# Side-chain swaps in an antibody Fv modelled against ThiS

The starting design was an antibody Fv modelled on the sulfur carrier protein ThiS from Campylobacterales, with its third heavy-chain loop laid against the target's β-strands. All structures and outcomes were computed rather than measured, so every binding effect is a prediction.

Target sequence: MNIKVNGEVKEYPDNLTLDKLIDDLGIKDKVMASAVNMEIVKKDNWSSCILKDGDIIELLDFVGGG

Starting design: VH: QVQLQQSGPRLVRPSQTLSLTCAISGDSTDWEGHALNWIRQSPSRGLEWLGYTIIADEILNDYAVSVKSRITVNPDTSRNQFTLQLNSVTPEDTALYYCARGIFIHLLEYWGQGTLVTVSS VL: QSALTQPASVSGSPGQSITISCTGTSSDIDIDNEASWYQQHPDKAPKVLLYYINYRPSGVSSRFSGSKSGNTASLTISGLQAEDQADYHCSSLYGKSHRVFGGGTKLTVL

Predicted complex (target, then binder):
Amino acid sequence: MNIKVNGEVKEYPDNLTLDKLIDDLGIKDKVMASAVNMEIVKKDNWSSCILKDGDIIELLDFVGGG
Amino acid sequence: QVQLQQSGPRLVRPSQTLSLTCAISGDSTDWEGHALNWIRQSPSRGLEWLGYTIIADEILNDYAVSVKSRITVNPDTSRNQFTLQLNSVTPEDTALYYCARGIFIHLLEYWGQGTLVTVSS
Amino acid sequence: QSALTQPASVSGSPGQSITISCTGTSSDIDIDNEASWYQQHPDKAPKVLLYYINYRPSGVSSRFSGSKSGNTASLTISGLQAEDQADYHCSSLYGKSHRVFGGGTKLTVL
Repeated sequence: MNIKVNGEVKEYPDNLTLDKLIDDLGIKDKVMASAVNMEIVKKDNWSSCILKDGDIIELLDFVGGG
Repeated sequence: QVQLQQSGPRLVRPSQTLSLTCAISGDSTDWEGHALNWIRQSPSRGLEWLGYTIIADEILNDYAVSVKSRITVNPDTSRNQFTLQLNSVTPEDTALYYCARGIFIHLLEYWGQGTLVTVSS
Repeated sequence: QSALTQPASVSGSPGQSITISCTGTSSDIDIDNEASWYQQHPDKAPKVLLYYINYRPSGVSSRFSGSKSGNTASLTISGLQAEDQADYHCSSLYGKSHRVFGGGTKLTVL
């Protein structure tokens, strides 16, 4: 599937969770907040949030800001 | 639904500090990831973004260059509100002031009712 | 000069479609990715219609749609209705962080 992460299109396997996406990016200890399709996904729900083709993911982290 | 209710003075003298308050109420008052913004509107400049505060693991602030030296936006999570302070005002600061809440910096989803502030002697 | 250029006014008849353009005046404006649109009726606060070019929040009519070409984003209103008569503001990000607005477009429904 193709998803947009902080404005950049990335290719990942189908049925990837938000938690595993953040793990793959190596920033799990840096992400302050996340949103999928402009809906906040709290940290407790990252492992149950299944991503779909065309999803827009925003990650607010300490290093990047905005 | 979320509602934003503004309060503050409508007349401020030149050189004084303009202080406005925006109270947040409704179904979700969760602060995480929400950007709390101030925007003003005048006939000559239209809509003008002034700044935001975002509360997450840390507080993140950013301000428009035109006001950066004079502005502070402060959250008050204990009272479910946030404030604008704009120092050293001039008549050029006369405008209709709005507070607004968005998701990070990408949209302004909820807006206050607006407060017309006049700066004059 | 505004960071985003919009026509000052547009007009249309009920049932027609109209399009409002919004052109970035600098390459530092992320108009081809971060375009959003706000509707403002007289004496009311703006209301978001679209963000990220063409995403529509819950509760916004499907008559509002967005598109882009180069450094220009566009709002299209189909099936024009009397209540669509309002000011329309485009918005984007300068340097991917600071929000900027266009000068606004007054839509008249004739």

Residues are numbered sequentially along each chain, not by an antibody scheme. In CDR-H3, heavy-chain F104 lay against target A33, S34, A35, I40, E58 and L60, and heavy-chain H106 hydrogen-bonded to target E58. Heavy-chain I103 and L107 and light-chain Y51 gathered around target M38. CDR-H2 covered target M32, L60 and F62, while heavy-chain D30 and D57 formed salt bridges with target K42 and K43, respectively. Light-chain Y52 and Y55 reached target E58 and I56.

(1) The heavy-chain G33L variant was predicted to lower affinity. The glycine, in CDR-H1, had only grazed target A33 and I40. With leucine the complex could not be placed reliably, so a shortage of room is only an inference.

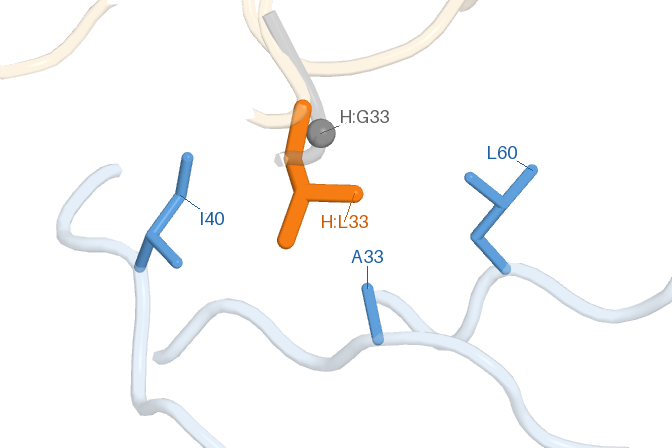
Heavy-chain G33L, with the old residue in gray, the new in orange, and target A33, I40 and L60 in blue. Dashes in these pictures mark polar contacts in a single prediction; only those that persist from model to model count as bonds in the text.

(2) Heavy-chain L60I+F104V left predicted binding level with the working design. Isoleucine kept target M32 but lost target L60, and valine retained only target E58 and L60 from the phenylalanine's broad footprint. New contacts elsewhere, including heavy-chain I54 on target L60, may have compensated. The pair was not adopted.

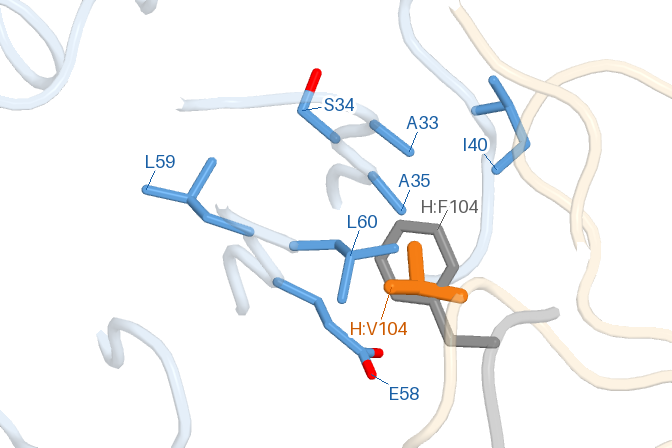
Heavy-chain F104V beside target A33, S34, A35, I40, E58 and L60.

(3) With heavy-chain I103V+F104L, the modelled interaction benefited. Valine still met target M38 and I40, and leucine touched the same residues as phenylalanine had. The smaller aliphatic side chains may have fitted this largely nonpolar surface more comfortably, but the contacts neither explained the gain nor singled out either swap. This became the working design.

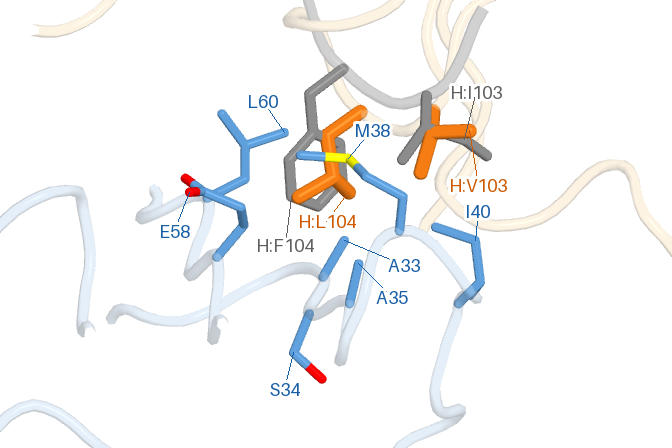
Heavy-chain I103V+F104L against target A33, S34, A35, M38, I40, E58 and L60.

(4) The heavy-chain G33V+A56I variant was computed to be affinity-lowering. Valine now rested on target A33 and I40, and isoleucine kept the alanine's contact with target M32. Added contact thus brought no benefit. Crowding at heavy-chain position 33 would fit the first variant too, although the second swap could have contributed.

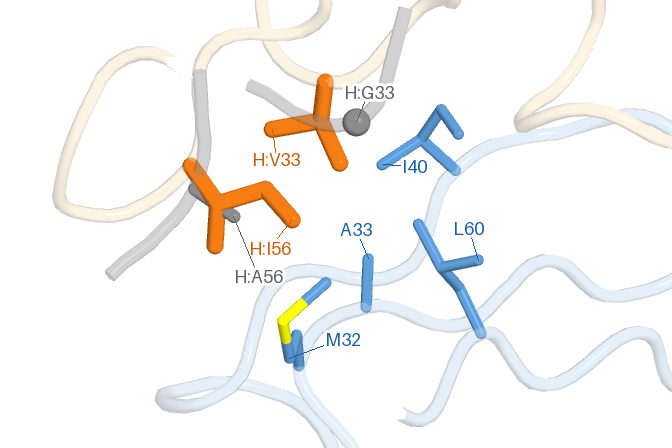
Heavy-chain G33V+A56I near target M32, A33, I40 and L60.

(5) Heavy-chain L104D sent predicted binding far below that of the working design. Leucine had covered the patch around target A33, A35, I40 and L60, whereas aspartate yielded no dependable binding geometry. Burying a carboxylate among nonpolar groups, next to target E58, was probably too costly.

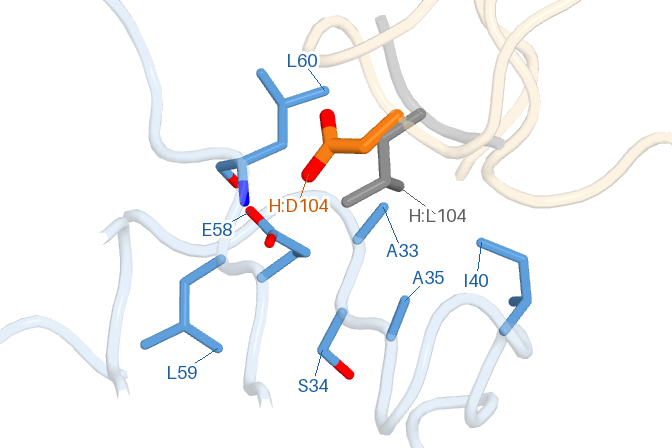
Heavy-chain L104D with target A33, S34, A35, I40, E58 and L60.

(6) With heavy-chain L104G + light-chain Y51W, the predicted interaction suffered severely. Glycine gave up the leucine's packing and merely brushed target L60, while the framework tryptophan stayed on target M38 as tyrosine had. The vacated central patch was the likelier cause, though neither swap was tested alone.

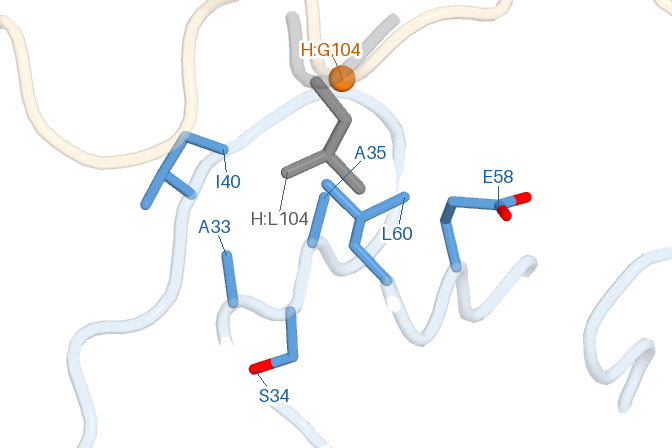
Heavy-chain L104G over target A33, S34, A35, I40, E58 and L60.

(7) The heavy-chain L60H+H106S variant was predicted to enhance affinity. In CDR-H2, histidine kept the leucine's contact with target F62 but not M32. In CDR-H3, serine still hydrogen-bonded to target E58, without the former ring pressing against it. Heavy-chain I54 also gained target F62, and light-chain N33 gained target G7. Less bulk beside the glutamate may have helped, but the swaps' effects could not be separated. Both were carried forward.

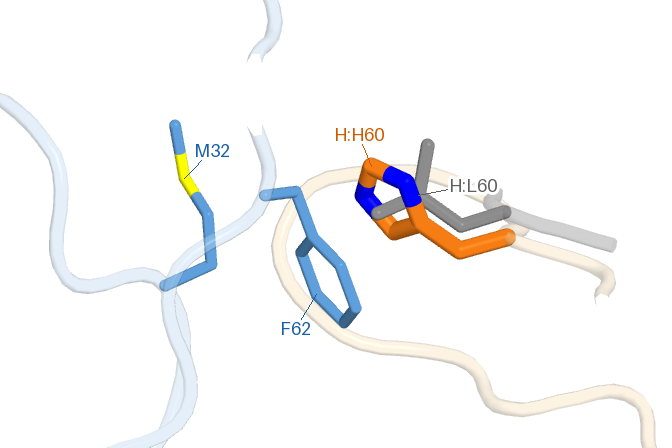
Heavy-chain L60H next to target M32 and F62.

(8) Heavy-chain G33I + light-chain Y52L brought computed binding down. Isoleucine found no lasting contact where glycine had skimmed target I40. The CDR-L2 tyrosine had covered target N6, G7, I56 and E58 and hydrogen-bonded to the last, whereas leucine offered only a backbone hydrogen bond to target K4. The salt bridge from heavy-chain D57 to target K43 also disappeared. Either swap could have been responsible.

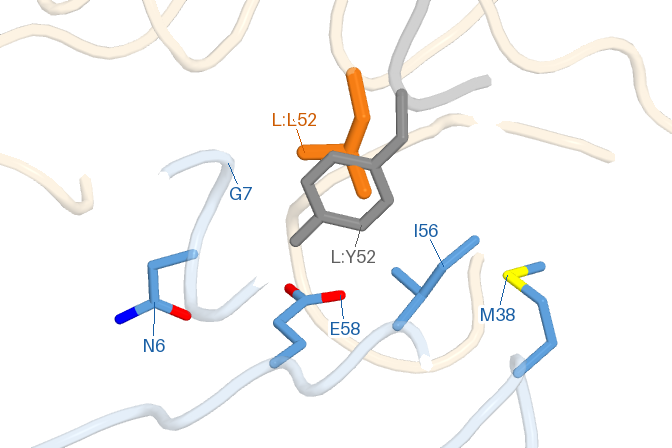
Light-chain Y52L among target N6, G7, M38, I56 and E58.

(9) The modelled interaction benefited from light-chain Y55E. Tyrosine had touched only target I56, while glutamate kept that contact and also lay along target K4, forming a salt bridge. Pairing with this lysine plausibly outweighed the loss of the hydrogen bond between light-chain Y52 and target E58. The swap joined the working design.

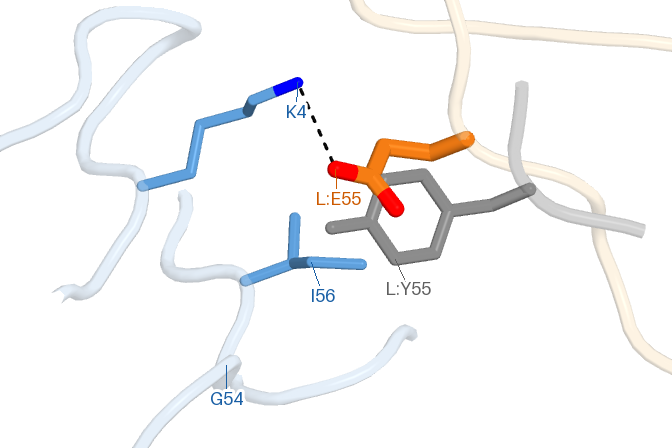
Light-chain Y55E with target K4, G54 and I56.

(10) The heavy-chain L104Y + light-chain Y52L variant was predicted to lower affinity sharply. The new tyrosine hydrogen-bonded to the backbone of target E58 and L59 but abandoned A33, S34, A35 and I40. The light-chain leucine touched target E58 but lost the ring's packing on K4, N6, G7 and I56. New hydrogen bonds apparently could not repay the packing lost at the two sites.

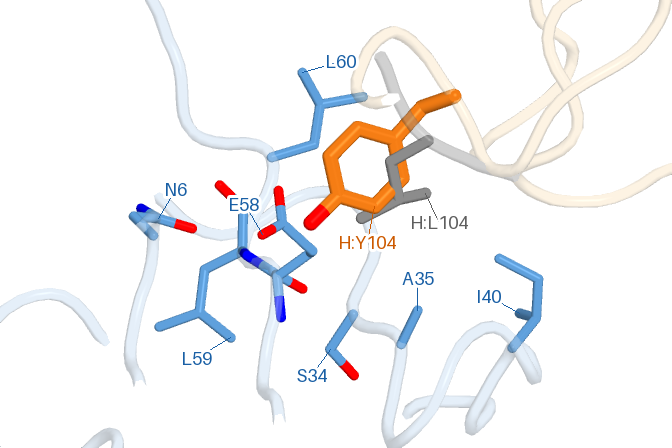
Heavy-chain L104Y beside target S34, A35, I40, E58, L59 and L60.

(11) Heavy-chain I59W+I105H left expected binding flat against the working design. Neither residue at position 59 engaged the target consistently. Histidine at 105 preserved both the contact with target L60 and the backbone hydrogen bond to target E58, a bond that needs no particular side chain. The pair was not retained.

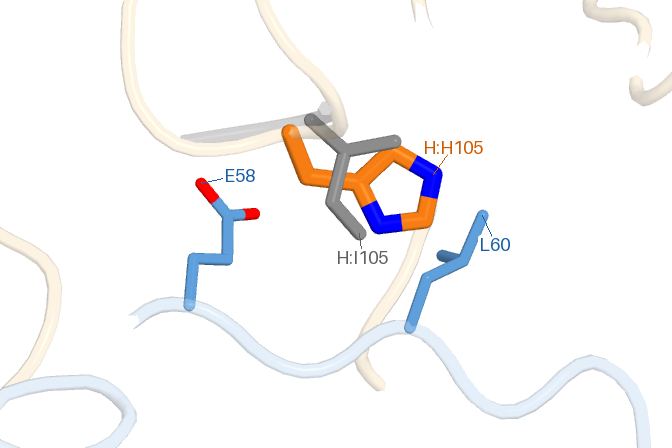
Heavy-chain I105H against target E58 and L60.

(12) With light-chain Y52F+P57K, the predicted interaction was essentially unaffected. Phenylalanine reproduced the tyrosine's contacts and added target E58, suggesting that the ring mattered more than its hydroxyl. Lysine lost the proline's contact with target M38. The working design stayed as it was.

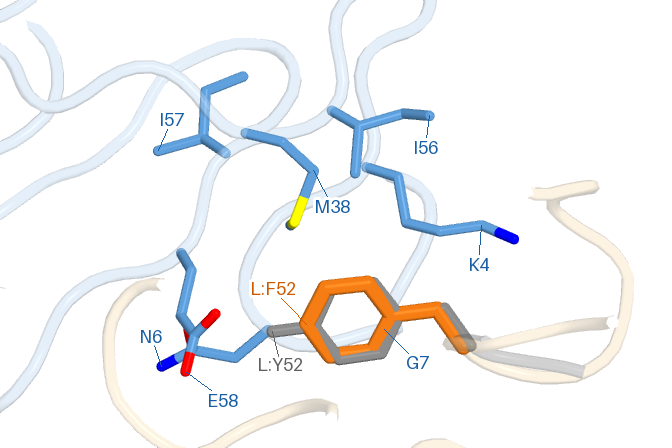
Light-chain Y52F among target K4, N6, G7, I56 and E58.

(13) The light-chain N33G+Y52P variant was modelled as affinity-lowering. Glycine in CDR-L1 scarcely reached target G7, on which asparagine had rested, and proline held none of the tyrosine's contacts. Heavy-chain I105 and S106 lost their backbone hydrogen bonds to target E58, which now lay near the like-charged light-chain E34. The disturbance therefore seemed to extend to both chains.

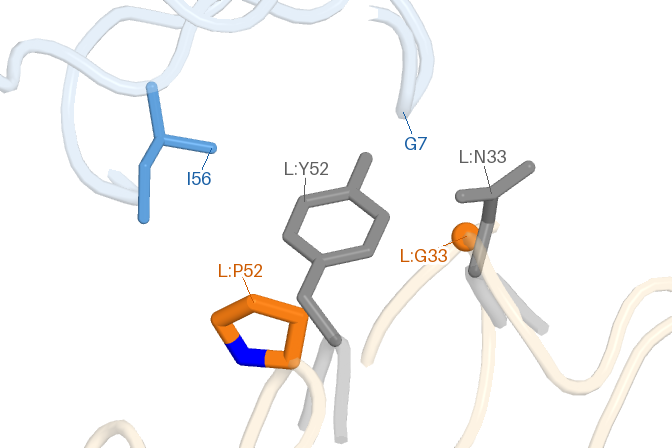
Light-chain N33G+Y52P near target G7 and I56, with the old binder laid onto the new pose.

(14) Light-chain N54Y took predicted binding down from the working design. The CDR-L2 asparagine had hydrogen-bonded to target K4, which tyrosine hardly met. Light-chain Y52 and E55 also lost their packing on that lysine, implying that a compact polar residue better suited the cluster around it.

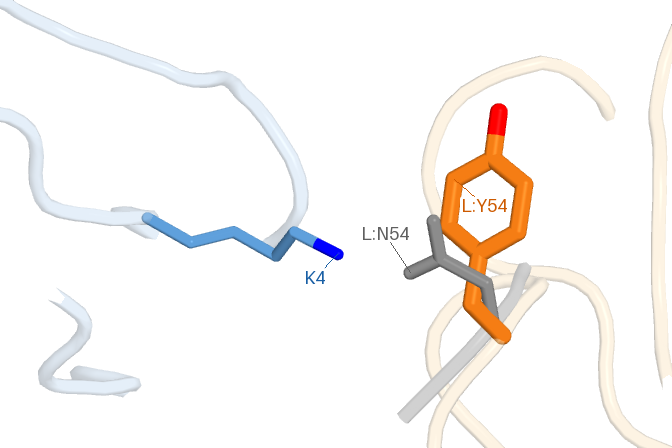
Light-chain N54Y next to target K4.

(15) The computed interaction was little affected by heavy-chain I54V. The shorter CDR-H2 side chain touched target L60 instead of F62, and heavy-chain H60 also lost target F62, while light-chain N33 gained target E8. These exchanges appeared to balance, and isoleucine was kept.

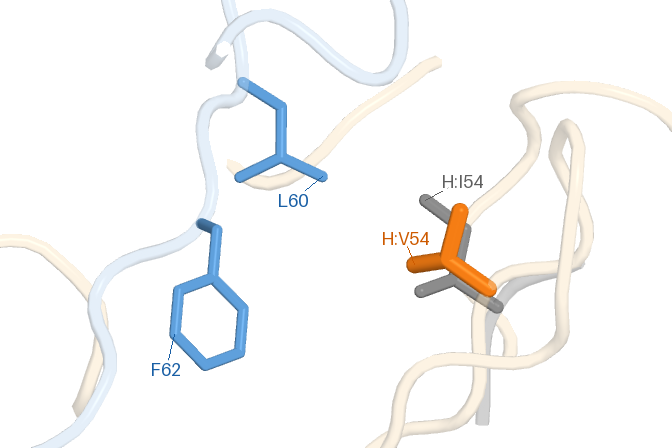
Heavy-chain I54V with target L60 and F62.

(16) The heavy-chain I54W+L107F variant was predicted to reduce affinity. Tryptophan traded target F62 for M32, A33 and L60, and phenylalanine remained on target M38. However, heavy-chain A56 lost target M32, and heavy-chain E109 and light-chain P57 lost target M38. One or both rings may have displaced useful neighbours.

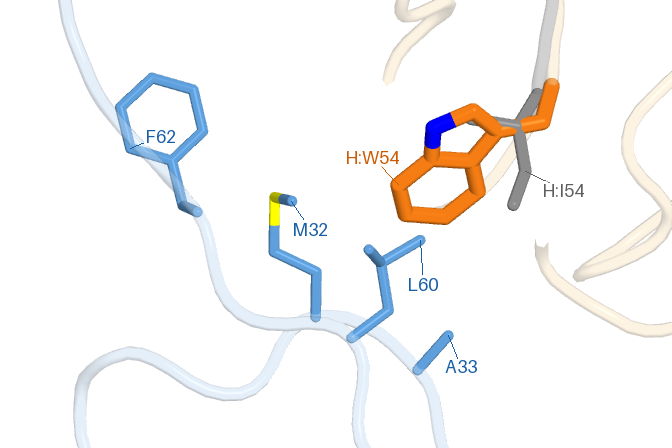
Heavy-chain I54W against target M32, A33, L60 and F62.

(17) With heavy-chain L36W+S106A, the predicted interaction benefited. Position 36, in CDR-H1, had no stable target contact before or after. Alanine kept the backbone hydrogen bond to target E58 but lacked the serine's side-chain bond, and heavy-chain V103 lost target I40. The contacts did not explain the gain, which might reflect altered packing within the antibody. Both swaps were kept.

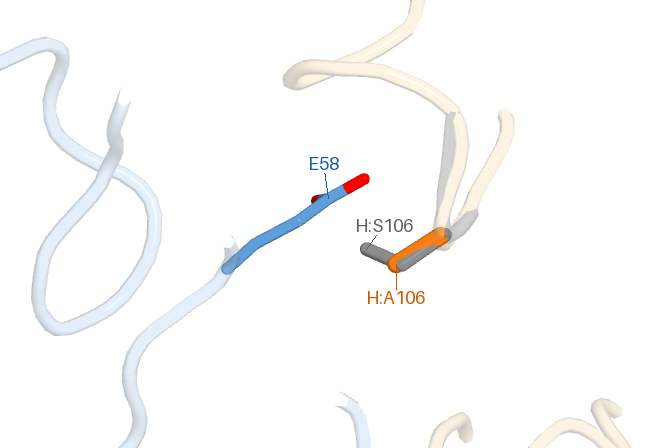
Heavy-chain S106A beside target E58.

Variant 17 was the best design overall, with a confidently modelled interface and predicted binding far better than at the start. It carried heavy-chain L36W+L60H+I103V+F104L+H106A and light-chain Y55E.

Final design: VH: QVQLQQSGPRLVRPSQTLSLTCAISGDSTDWEGHAWNWIRQSPSRGLEWLGYTIIADEIHNDYAVSVKSRITVNPDTSRNQFTLQLNSVTPEDTALYYCARGVLIALLEYWGQGTLVTVSS VL: QSALTQPASVSGSPGQSITISCTGTSSDIDIDNEASWYQQHPDKAPKVLLYYINERPSGVSSRFSGSKSGNTASLTISGLQAEDQADYHCSSLYGKSHRVFGGGTKLTVL

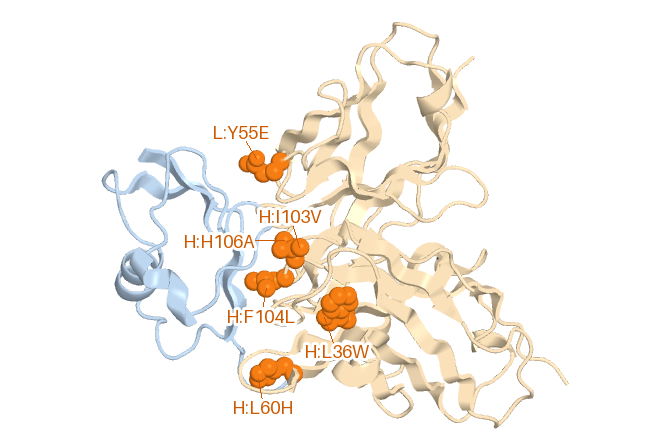
The final complex, with the target pale blue, the binder pale orange, and side chains that differ from the start as orange spheres.

Against this target, the predictions favored a hydrophobic residue at heavy-chain position 104, leucine in the best designs, covering target A33, S34, A35 and I40. The backbone of heavy-chain residues 104 to 106 held target E58, and a small side chain sufficed at 106. Heavy-chain V103 and L107 and light-chain Y51 supplied nonpolar contact with target M38. On the light chain, the models preferred an aromatic ring at 52 over target N6, G7 and I56, with asparagine at 54 and glutamate at 55 engaging target K4. Heavy-chain D30 and D57 paired with target K42 and K43, although neither was varied.

The predictions argued most strongly against aspartate at heavy-chain 104, and glycine or tyrosine there also fared very poorly in paired swaps. They disfavored enlarging heavy-chain G33 or placing tyrosine at light-chain 54. On the evidence of paired swaps only, they also weighed against removing the ring at light-chain 52 and against adding large rings at heavy-chain 54 and 107 together.